Nanobody variants against PhzB2

The target is phenazine biosynthesis protein PhzB2 from Pseudomonas aeruginosa.

Target sequence: MLDNAIPQGFEDAVELRRKNRETVVKYMNTKGQDRLRRHELFVEDGCGGLWTTDTGSPIVIRGKDKLAEHAVWSLKCFPDWEWYNIKVFETDDPNHFWVECDGHGKILFPGYPEGYYENHFLHSFELDDGKIKRNREFMNVFQQLRALSIPVPQIKREGIPT

Starting nanobody, numbered sequentially rather than by an antibody scheme: EVQLVESGGGLVQAGGSLRLFCAASGFTFSDSRISWLRQAPGKRREWVALITKDDKPFYADSVKDRFTISRDNAKNTVSLQMNSLKPEDTAIYFCARNKGGGATANDEEYAYWGQGTQVTVSS

Predicted structure:
Amino acid sequence: MLDNAIPQGFEDAVELRRKNRETVVKYMNTKGQDRLRRHELFVEDGCGGLWTTDTGSPIVIRGKDKLAEHAVWSLKCFPDWEWYNIKVFETDDPNHFWVECDGHGKILFPGYPEGYYENHFLHSFELDDGKIKRNREFMNVFQQLRALSIPVPQIKREGIPT
Amino acid sequence: EVQLVESGGGLVQAGGSLRLFCAASGFTFSDSRISWLRQAPGKRREWVALITKDDKPFYADSVKDRFTISRDNAKNTVSLQMNSLKPEDTAIYFCARNKGGGATANDEEYAYWGQGTQVTVSS
Repeated sequence: MLDNAIPQGFEDAVELRRKNRETVVKYMNTKGQDRLRRHELFVEDGCGGLWTTDTGSPIVIRGKDKLAEHAVWSLKCFPDWEWYNIKVFETDDPNHFWVECDGHGKILFPGYPEGYYENHFLHSFELDDGKIKRNREFMNVFQQLRALSIPVPQIKREGIPT
Repeated sequence: EVQLVESGGGLVQAGGSLRLFCAASGFTFSDSRISWLRQAPGKRREWVALITKDDKPFYADSVKDRFTISRDNAKNTVSLQMNSLKPEDTAIYFCARNKGGGATANDEEYAYWGQGTQVTVSS
């Protein structure tokens, strides 16, 4: 009887994808004080940050040590932050994932009034053997400006059927 | 057509409690975020609390642990339970429907406003 087993490279890709997905899910489900250890999910020279900014330039936090420092800042500025409606999307590359989610919480930036902040997010994840190489956050900058009491002019869009 | 009507205001001694209500009509209440705001005499309006469509509450630091916001979708109402009241809580309290993802004292954040209800806390 001839063996029709799945090629080893296919099963390695399936297992790698499963391992990477577990890390993405763990990242998105990290809450509260556990956020102080989220940098442990990254490779040593991994990075994360915000790709959609008011300046048009990404804010990139490079390396596990800097990611750990950023988590301290993040807990002070977003003390009760929660991700929700989390949907994880696989790609043809077992090392690349996208996440759609929402987020909400208080926003406490120095020099601004306290506010409630909510937004819609896309997160990109590039991984290496179960560890994050790069996380990119994409969001609507105007929602954050509004939450900080920064005026945002409205664009008139007459005639849109809603 | 859209209406928000506050009630439940009054005079109360410091340390006492009061419950405010906001009755809503003319929009899909269950899909809305509702805030309470207040304005003391001679002061700027400030945001107090917000409740999401999924009953998740958020509070300004000045009222956290003393005030509780809740909603009743069957009655199209939002309420604000105010405990351990202080003279500093004296203000006209407004409910307002949020437009989007922020809640501040900025009028641009709110689509509709109630007329307000007076809360007076005597020492």

All structures and outcomes here are computed, not measured, so read every effect on binding as a prediction.

1. Q: What do G102V and T104S, both in the binder's CDR3, do to the starting design?
A: The variant ranks far better and becomes the parent. The start has no reliable pose, whereas binder Val102 now rests against the target's helical Gln143, Arg146 and Ala147, and Ser104 against target Ala147 and Ser149. Valine's nonpolar surface and serine's smaller size may both help seat the loop.

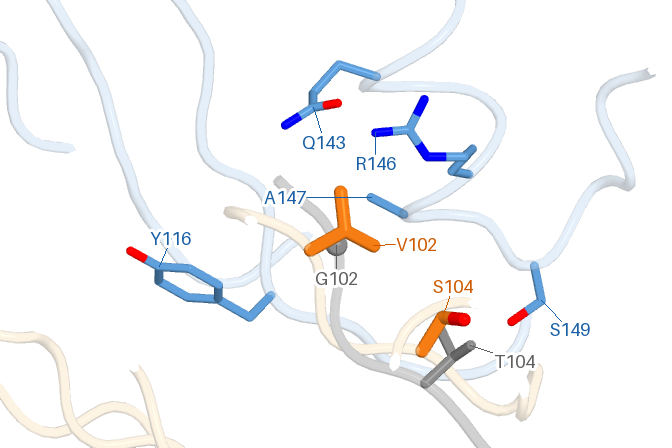
G102V and T104S near target Gln143, Arg146, Ala147 and Ser149, with old side chains gray, new ones orange and target residues blue. Here and below, any dashes link polar atoms that lie close in one sampled model; the description keeps to bonds found in a majority of the models.

2. Q: How does the parent respond to L50Y in CDR2 with G101K and V102M in CDR3?
A: This is a large predicted loss. In the parent, Leu50 touches target Tyr116, Gly101 forms a backbone hydrogen bond with target Glu118, and Val102 meets the target helix. Three larger side chains may overcrowd these sites, as no dependable pose remains.

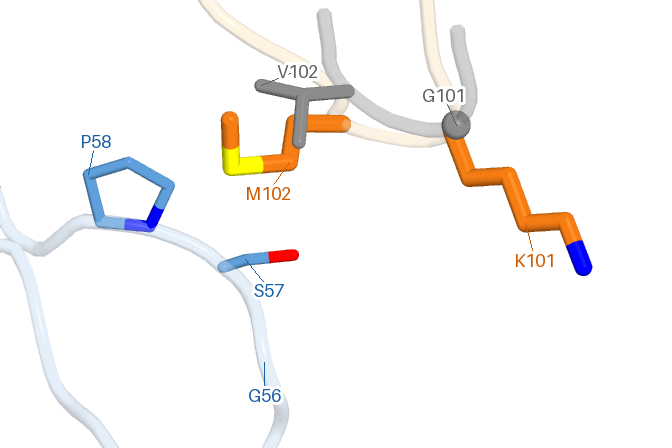
G101K and V102M near target Gly56, Ser57 and Pro58, with the parent laid onto the variant's pose.

3. Q: What follows from D55S in CDR2 and E109L in CDR3?
A: The variant ranks worse. Binder position 55 makes no lasting contact either way. Leu109 lies against target Arg146 as glutamate does, but lacks the complementary charge, a possible cost. Binder Ser104 trades packing for hydrogen bonds, and Ala105 leaves target Pro113.

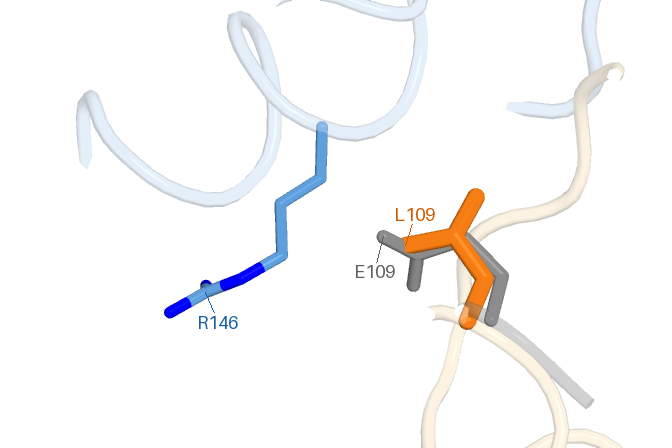
E109L beside target Arg146.

4. Q: How do K56Y, A103F and N106K fare together?
A: They are predicted to be very harmful, leaving no reliable pose. The parent's Lys56 forms a salt bridge with target Glu82, its Ala103 pairs backbones with target Tyr116, and its Asn106 hydrogen-bonds to the backbone of target Ser149. Altered charge or added bulk could upset any of these.

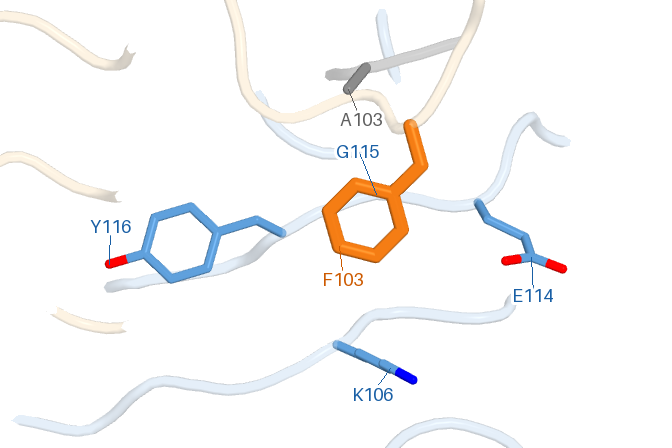
A103F near target Lys106 and Tyr116, with the parent overlaid on the variant's pose.

5. Q: What happens with V102G and S104G?
A: The variant underperforms greatly in silico. The glycines only graze the patch around target Ala147 and Ser149 where valine and serine pack, and binder Ala105 loses target Pro113. Less contact surface and a more flexible CDR3 are plausible causes.

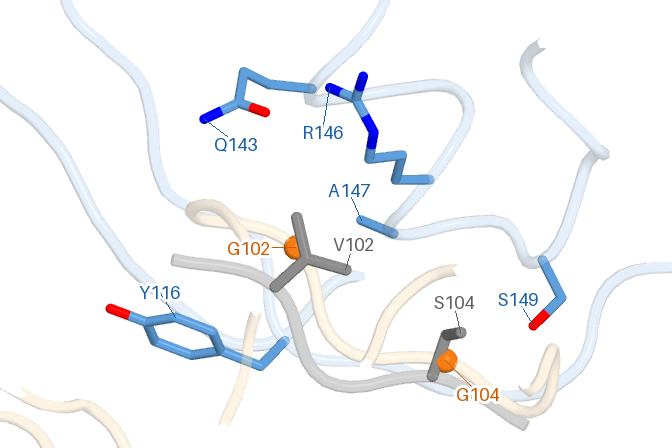
V102G and S104G beside target Gln143, Arg146, Ala147 and Ser149.

6. Q: What is the effect of Y59I, G101N and A103Y?
A: They are predicted to diminish binding sharply. In the parent, these positions hydrogen-bond through their backbones to target Lys106, Glu118 and Tyr116, respectively. The variant cannot be placed with confidence, perhaps because larger side chains keep CDR3 from lying along the target strand.

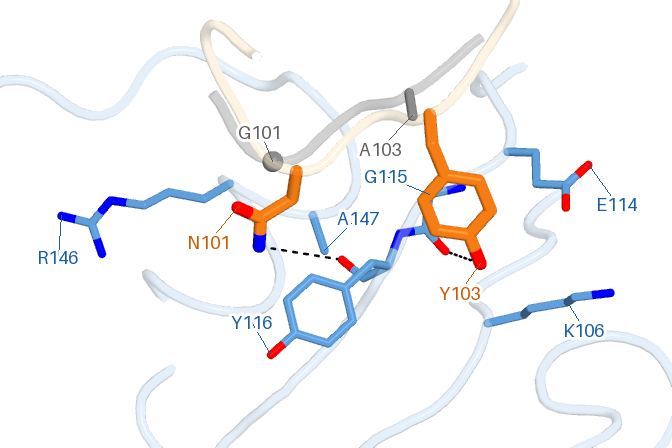
G101N and A103Y near target Tyr116, Arg146 and Ala147, with the parent superposed on the variant's pose.

7. Q: Where does V102G with E109G rank?
A: It ranks about level with the parent, which is kept. Both glycines make only faint contact, and binder Gly101 loses its backbone bond to target Glu118. Binder Arg33 gains packing on that glutamate, and Trp47 on target Lys106 and Glu114. The contacts do not clearly explain why losing valine is tolerated here.

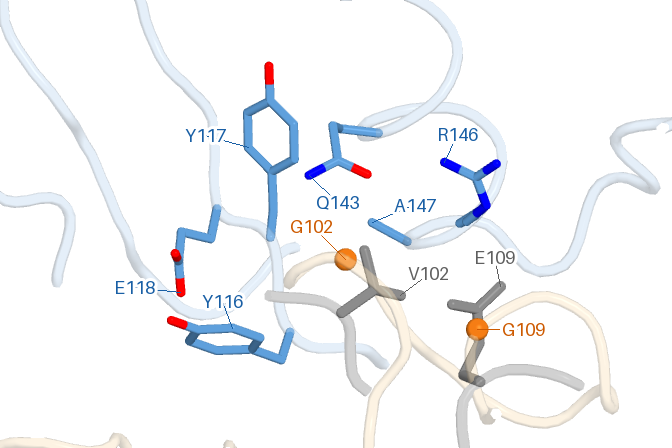
V102G and E109G with target Tyr116, Glu118 and Arg146.

8. Q: What about R33Y in CDR1, paired with E109L?
A: The pair is predicted to be harmful. Binder Tyr33 packs and hydrogen-bonds with target Glu118 but cannot reproduce arginine's salt bridge, and the bridge from binder Lys56 to target Glu82 also goes. Leu109 still touches target Arg146. Poorer charge pairing is a reasonable explanation.

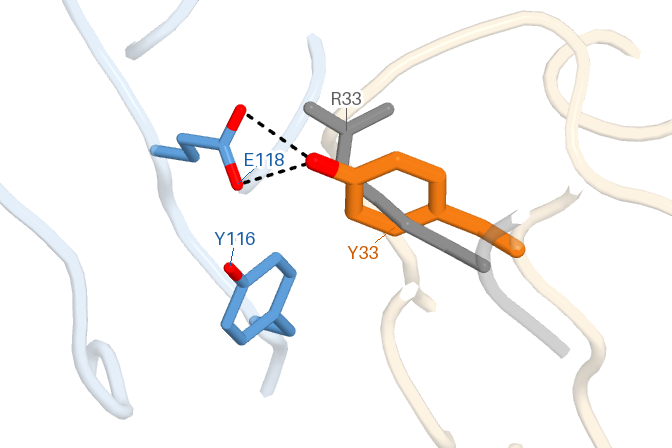
R33Y beside target Tyr116 and Glu118.

9. Q: How does a variant with V102G, S104T and E109G compare?
A: It ranks worse than the parent. Only S104T separates it from variant 7, which points to threonine as the cost in this setting. Binder residue 104 moves from target Ala147 and Ser149 to target Tyr116, while binder Ala103 and Ala105 lose their backbone bonds to the target. The extra methyl group may distort the loop.

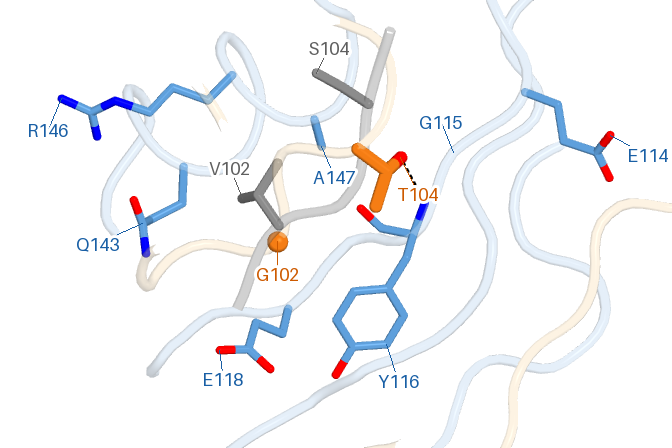
V102G and S104T near target Tyr116, Glu118 and Ala147.

10. Q: What comes of R33N, F58M and A103M?
A: The result is a large predicted loss, with no trustworthy pose. The binder gives up the charge that pairs with target Glu118 and the ring that sits against target Asp80, His104, Gly105 and Tyr116. It also gains bulk at backbone-paired position 103. Any of these could be responsible.

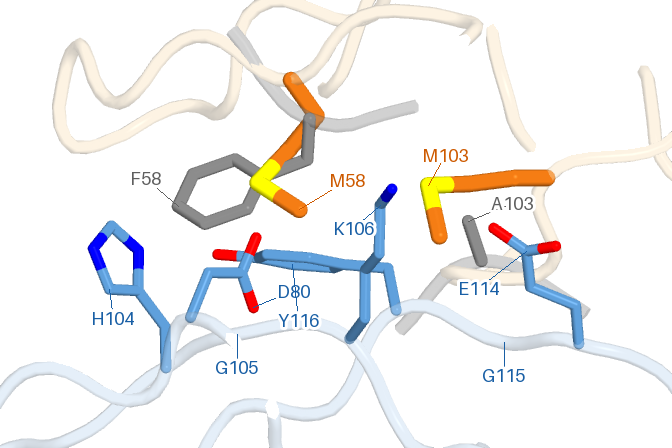
F58M and A103M with target Asp80, His104 and Tyr116.

11. Q: How do two leucines, F58L and A105L, affect the binder?
A: The variant ranks far worse, and its pose shifts. Leu58 keeps target Gly105 and Tyr116 but misses Asp80 and His104, suggesting that a flat ring fills this site better. Binder residue 105 leaves target Pro113 and Ser149 for Glu114 through Tyr116, and binder Trp47 and Tyr59 lose contacts. The two mutations' effects cannot be separated.

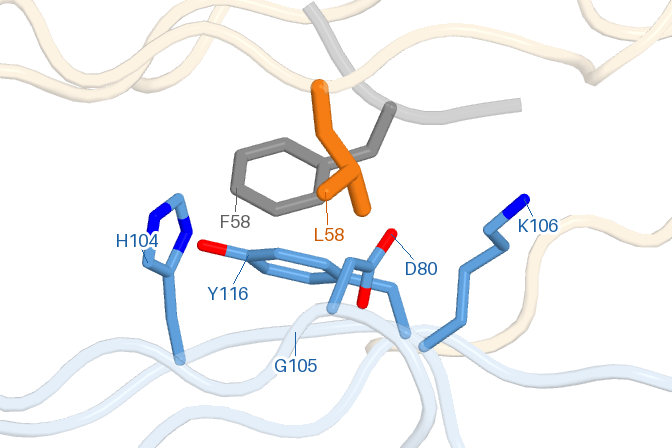
F58L among target Asp80, His104, Gly105, Lys106 and Tyr116.

12. Q: What do L50R and Y59D do in CDR2?
A: They are predicted to diminish binding greatly, and no convincing pose emerges. Arginine puts a charge where nonpolar Leu50 meets target Tyr116, which may be unfavorable. Binder Tyr59 reaches target Lys106 through its backbone, so that contact says little about aspartate's effect.

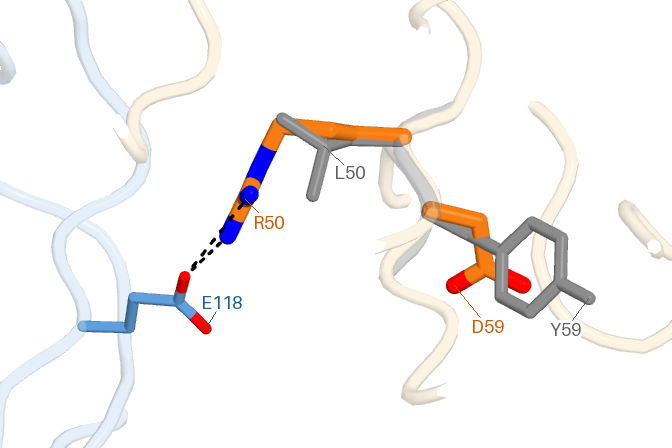
L50R and Y59D with target Glu118, the parent laid onto the variant's pose.

13. Q: How does R33Y fare alongside S104G?
A: The variant underperforms in silico. As in variant 8, the salt bridges to target Glu118 and Glu82 both disappear, although binder Tyr33 packs against target Tyr116 and Glu118. Gly104 only brushes the target. The repeated pattern suggests a preference for arginine at 33.

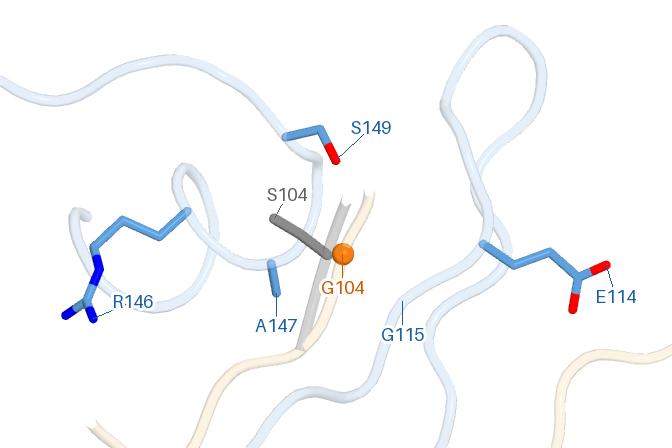
S104G near target Glu114, Gly115 and Ser149.

14. Q: What results from V102G, A105S and A111D in CDR3?
A: The set is predicted to be very harmful, and the pose becomes uncertain. It removes valine from the target helix and makes the side chain facing target Pro113 polar. Binder Ala111 has no stable target contact, so its part is unclear.

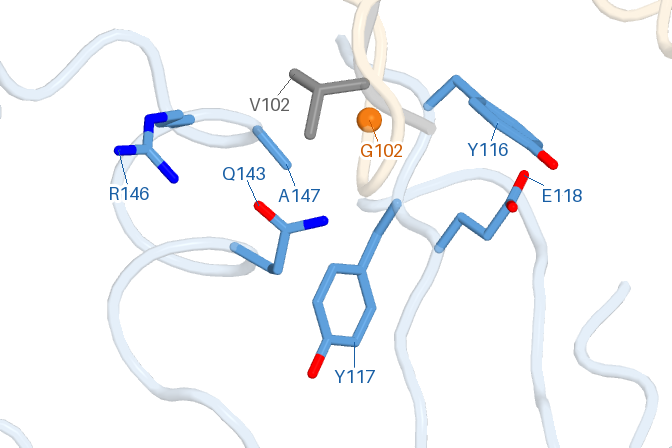
V102G with target Tyr116, Gln143, Arg146 and Ala147.

15. Q: How do K56H and F58L change the ranking?
A: The variant ranks far worse and has no reliable pose. Histidine, shorter and mostly neutral, is unlikely to keep lysine's salt bridge to target Glu82. Leucine again removes the aromatic ring beside target His104 and Tyr116.

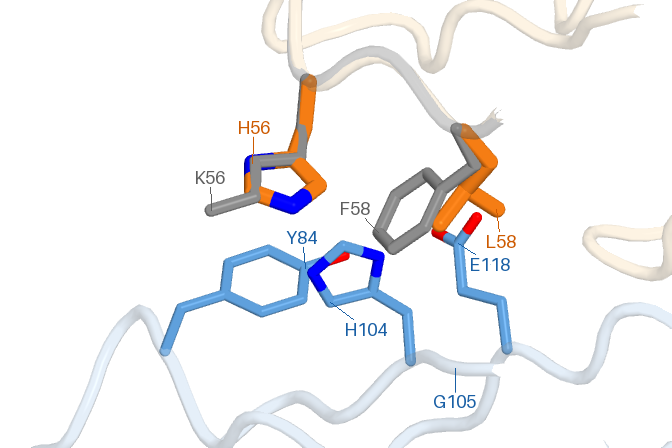
K56H and F58L near target Tyr84, His104 and Gly105, with the parent overlaid on the variant's pose.

16. Q: What happens with T52N and D54I in CDR2?
A: They give a slight predicted gain, and this variant becomes the parent. Where threonine hardly reaches, binder Asn52 hydrogen-bonds to target His104 and Tyr116. Ile54 replaces an unengaged aspartate and lies against the rings of target Tyr84 and His104. Lost packing at binder Ser104 and Ala105 may offset some of the benefit.

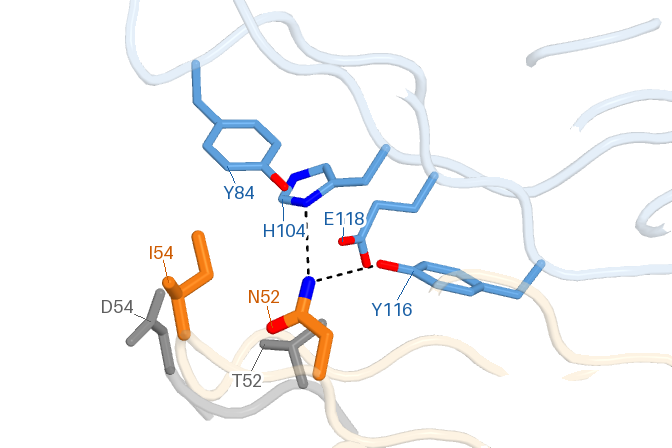
T52N and D54I beside target Tyr84, His104 and Tyr116.

17. Q: How does this parent respond to I54V and V102G?
A: The variant underperforms by a wide margin in silico. Binder Val54 keeps target Tyr84 but loses His104, and Gly102 gives up valine's packing against target Arg146 and Ala147. Trimming nonpolar surface from two loops may explain the drop.

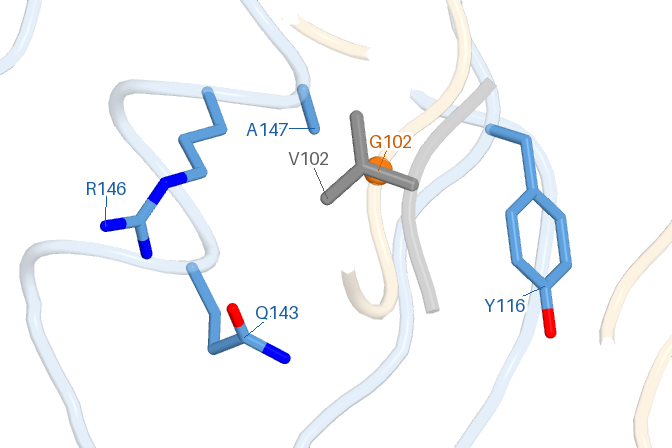
V102G near target Tyr116, Arg146 and Ala147.

18. Q: What is the effect of G100E, V102G and E109G?
A: The variant ranks slightly better and becomes the parent. Binder Glu100 hydrogen-bonds to target His120, where glycine has no lasting contact. Packing at binder positions 102 and 109 fades and Gly101 loses its backbone bond, but Arg33 and Trp47 gain packing and Ser104 bonds to the backbone of target Pro113. Since the glycine pair is predicted to be harmless in variant 7, Glu100 may supply the edge, though the parents differ.

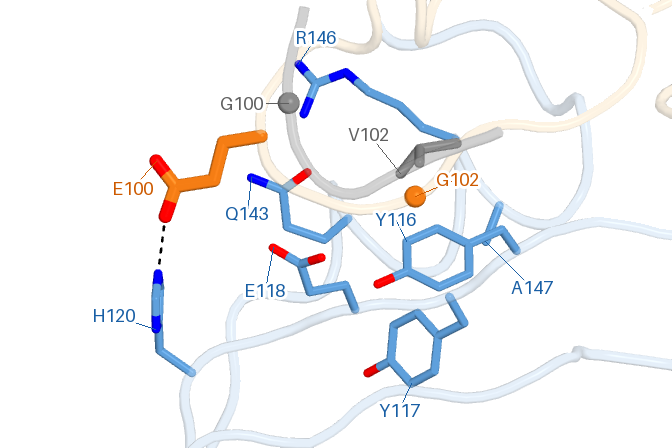
G100E and V102G with target Glu118, His120 and Arg146.

Variant 18 is the best overall. It differs from the start by T52N, D54I, G100E, T104S and E109G, ranks far better, and has a confidently predicted interface.

Final sequence: EVQLVESGGGLVQAGGSLRLFCAASGFTFSDSRISWLRQAPGKRREWVALINKIDKPFYADSVKDRFTISRDNAKNTVSLQMNSLKPEDTAIYFCARNKEGGASANDEGYAYWGQGTQVTVSS

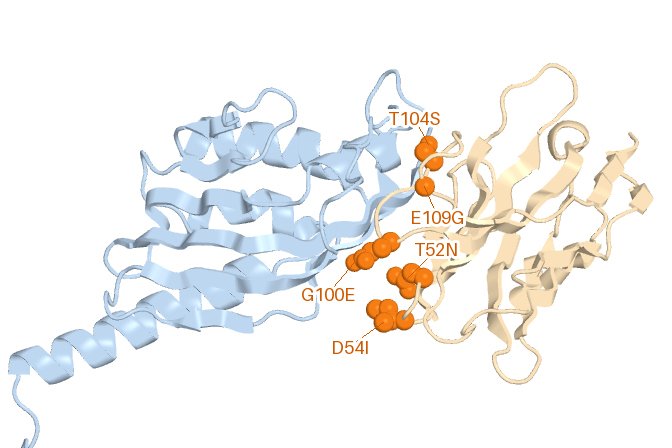
The final complex, with the target pale blue, the binder pale orange and side chains that differ from the start as orange spheres.

The predictions favor a binder that covers the target strands around His104 and Tyr116 with aromatic and nonpolar side chains, here Trp47, Leu50 and Phe58. Around these they favor complementary charges: binder Arg33, Lys56 and Asp61 pair with target Glu118, Glu82 and Lys106, respectively. A hydrogen-bonding Asn52 together with a nonpolar Ile54 adds a little.

In CDR3, the models favor small residues at 101, 103 and 105, serine over threonine at 104, and possibly glutamate at 100. Binder Asn106 and Glu108 hold the target loop from Ser149 to Val152. Position 102 suits valine against the target helix, with glycine tolerated only alongside Gly109.

The predictions argue against bulk in the middle of CDR3, replacing Phe58, putting a charge at binder position 50 and removing the salt bridges. Because the mutations come in groups, most of these preferences are inferences, and the roles of binder Trp47, Asp61 and Glu108 rest on modeled contacts alone.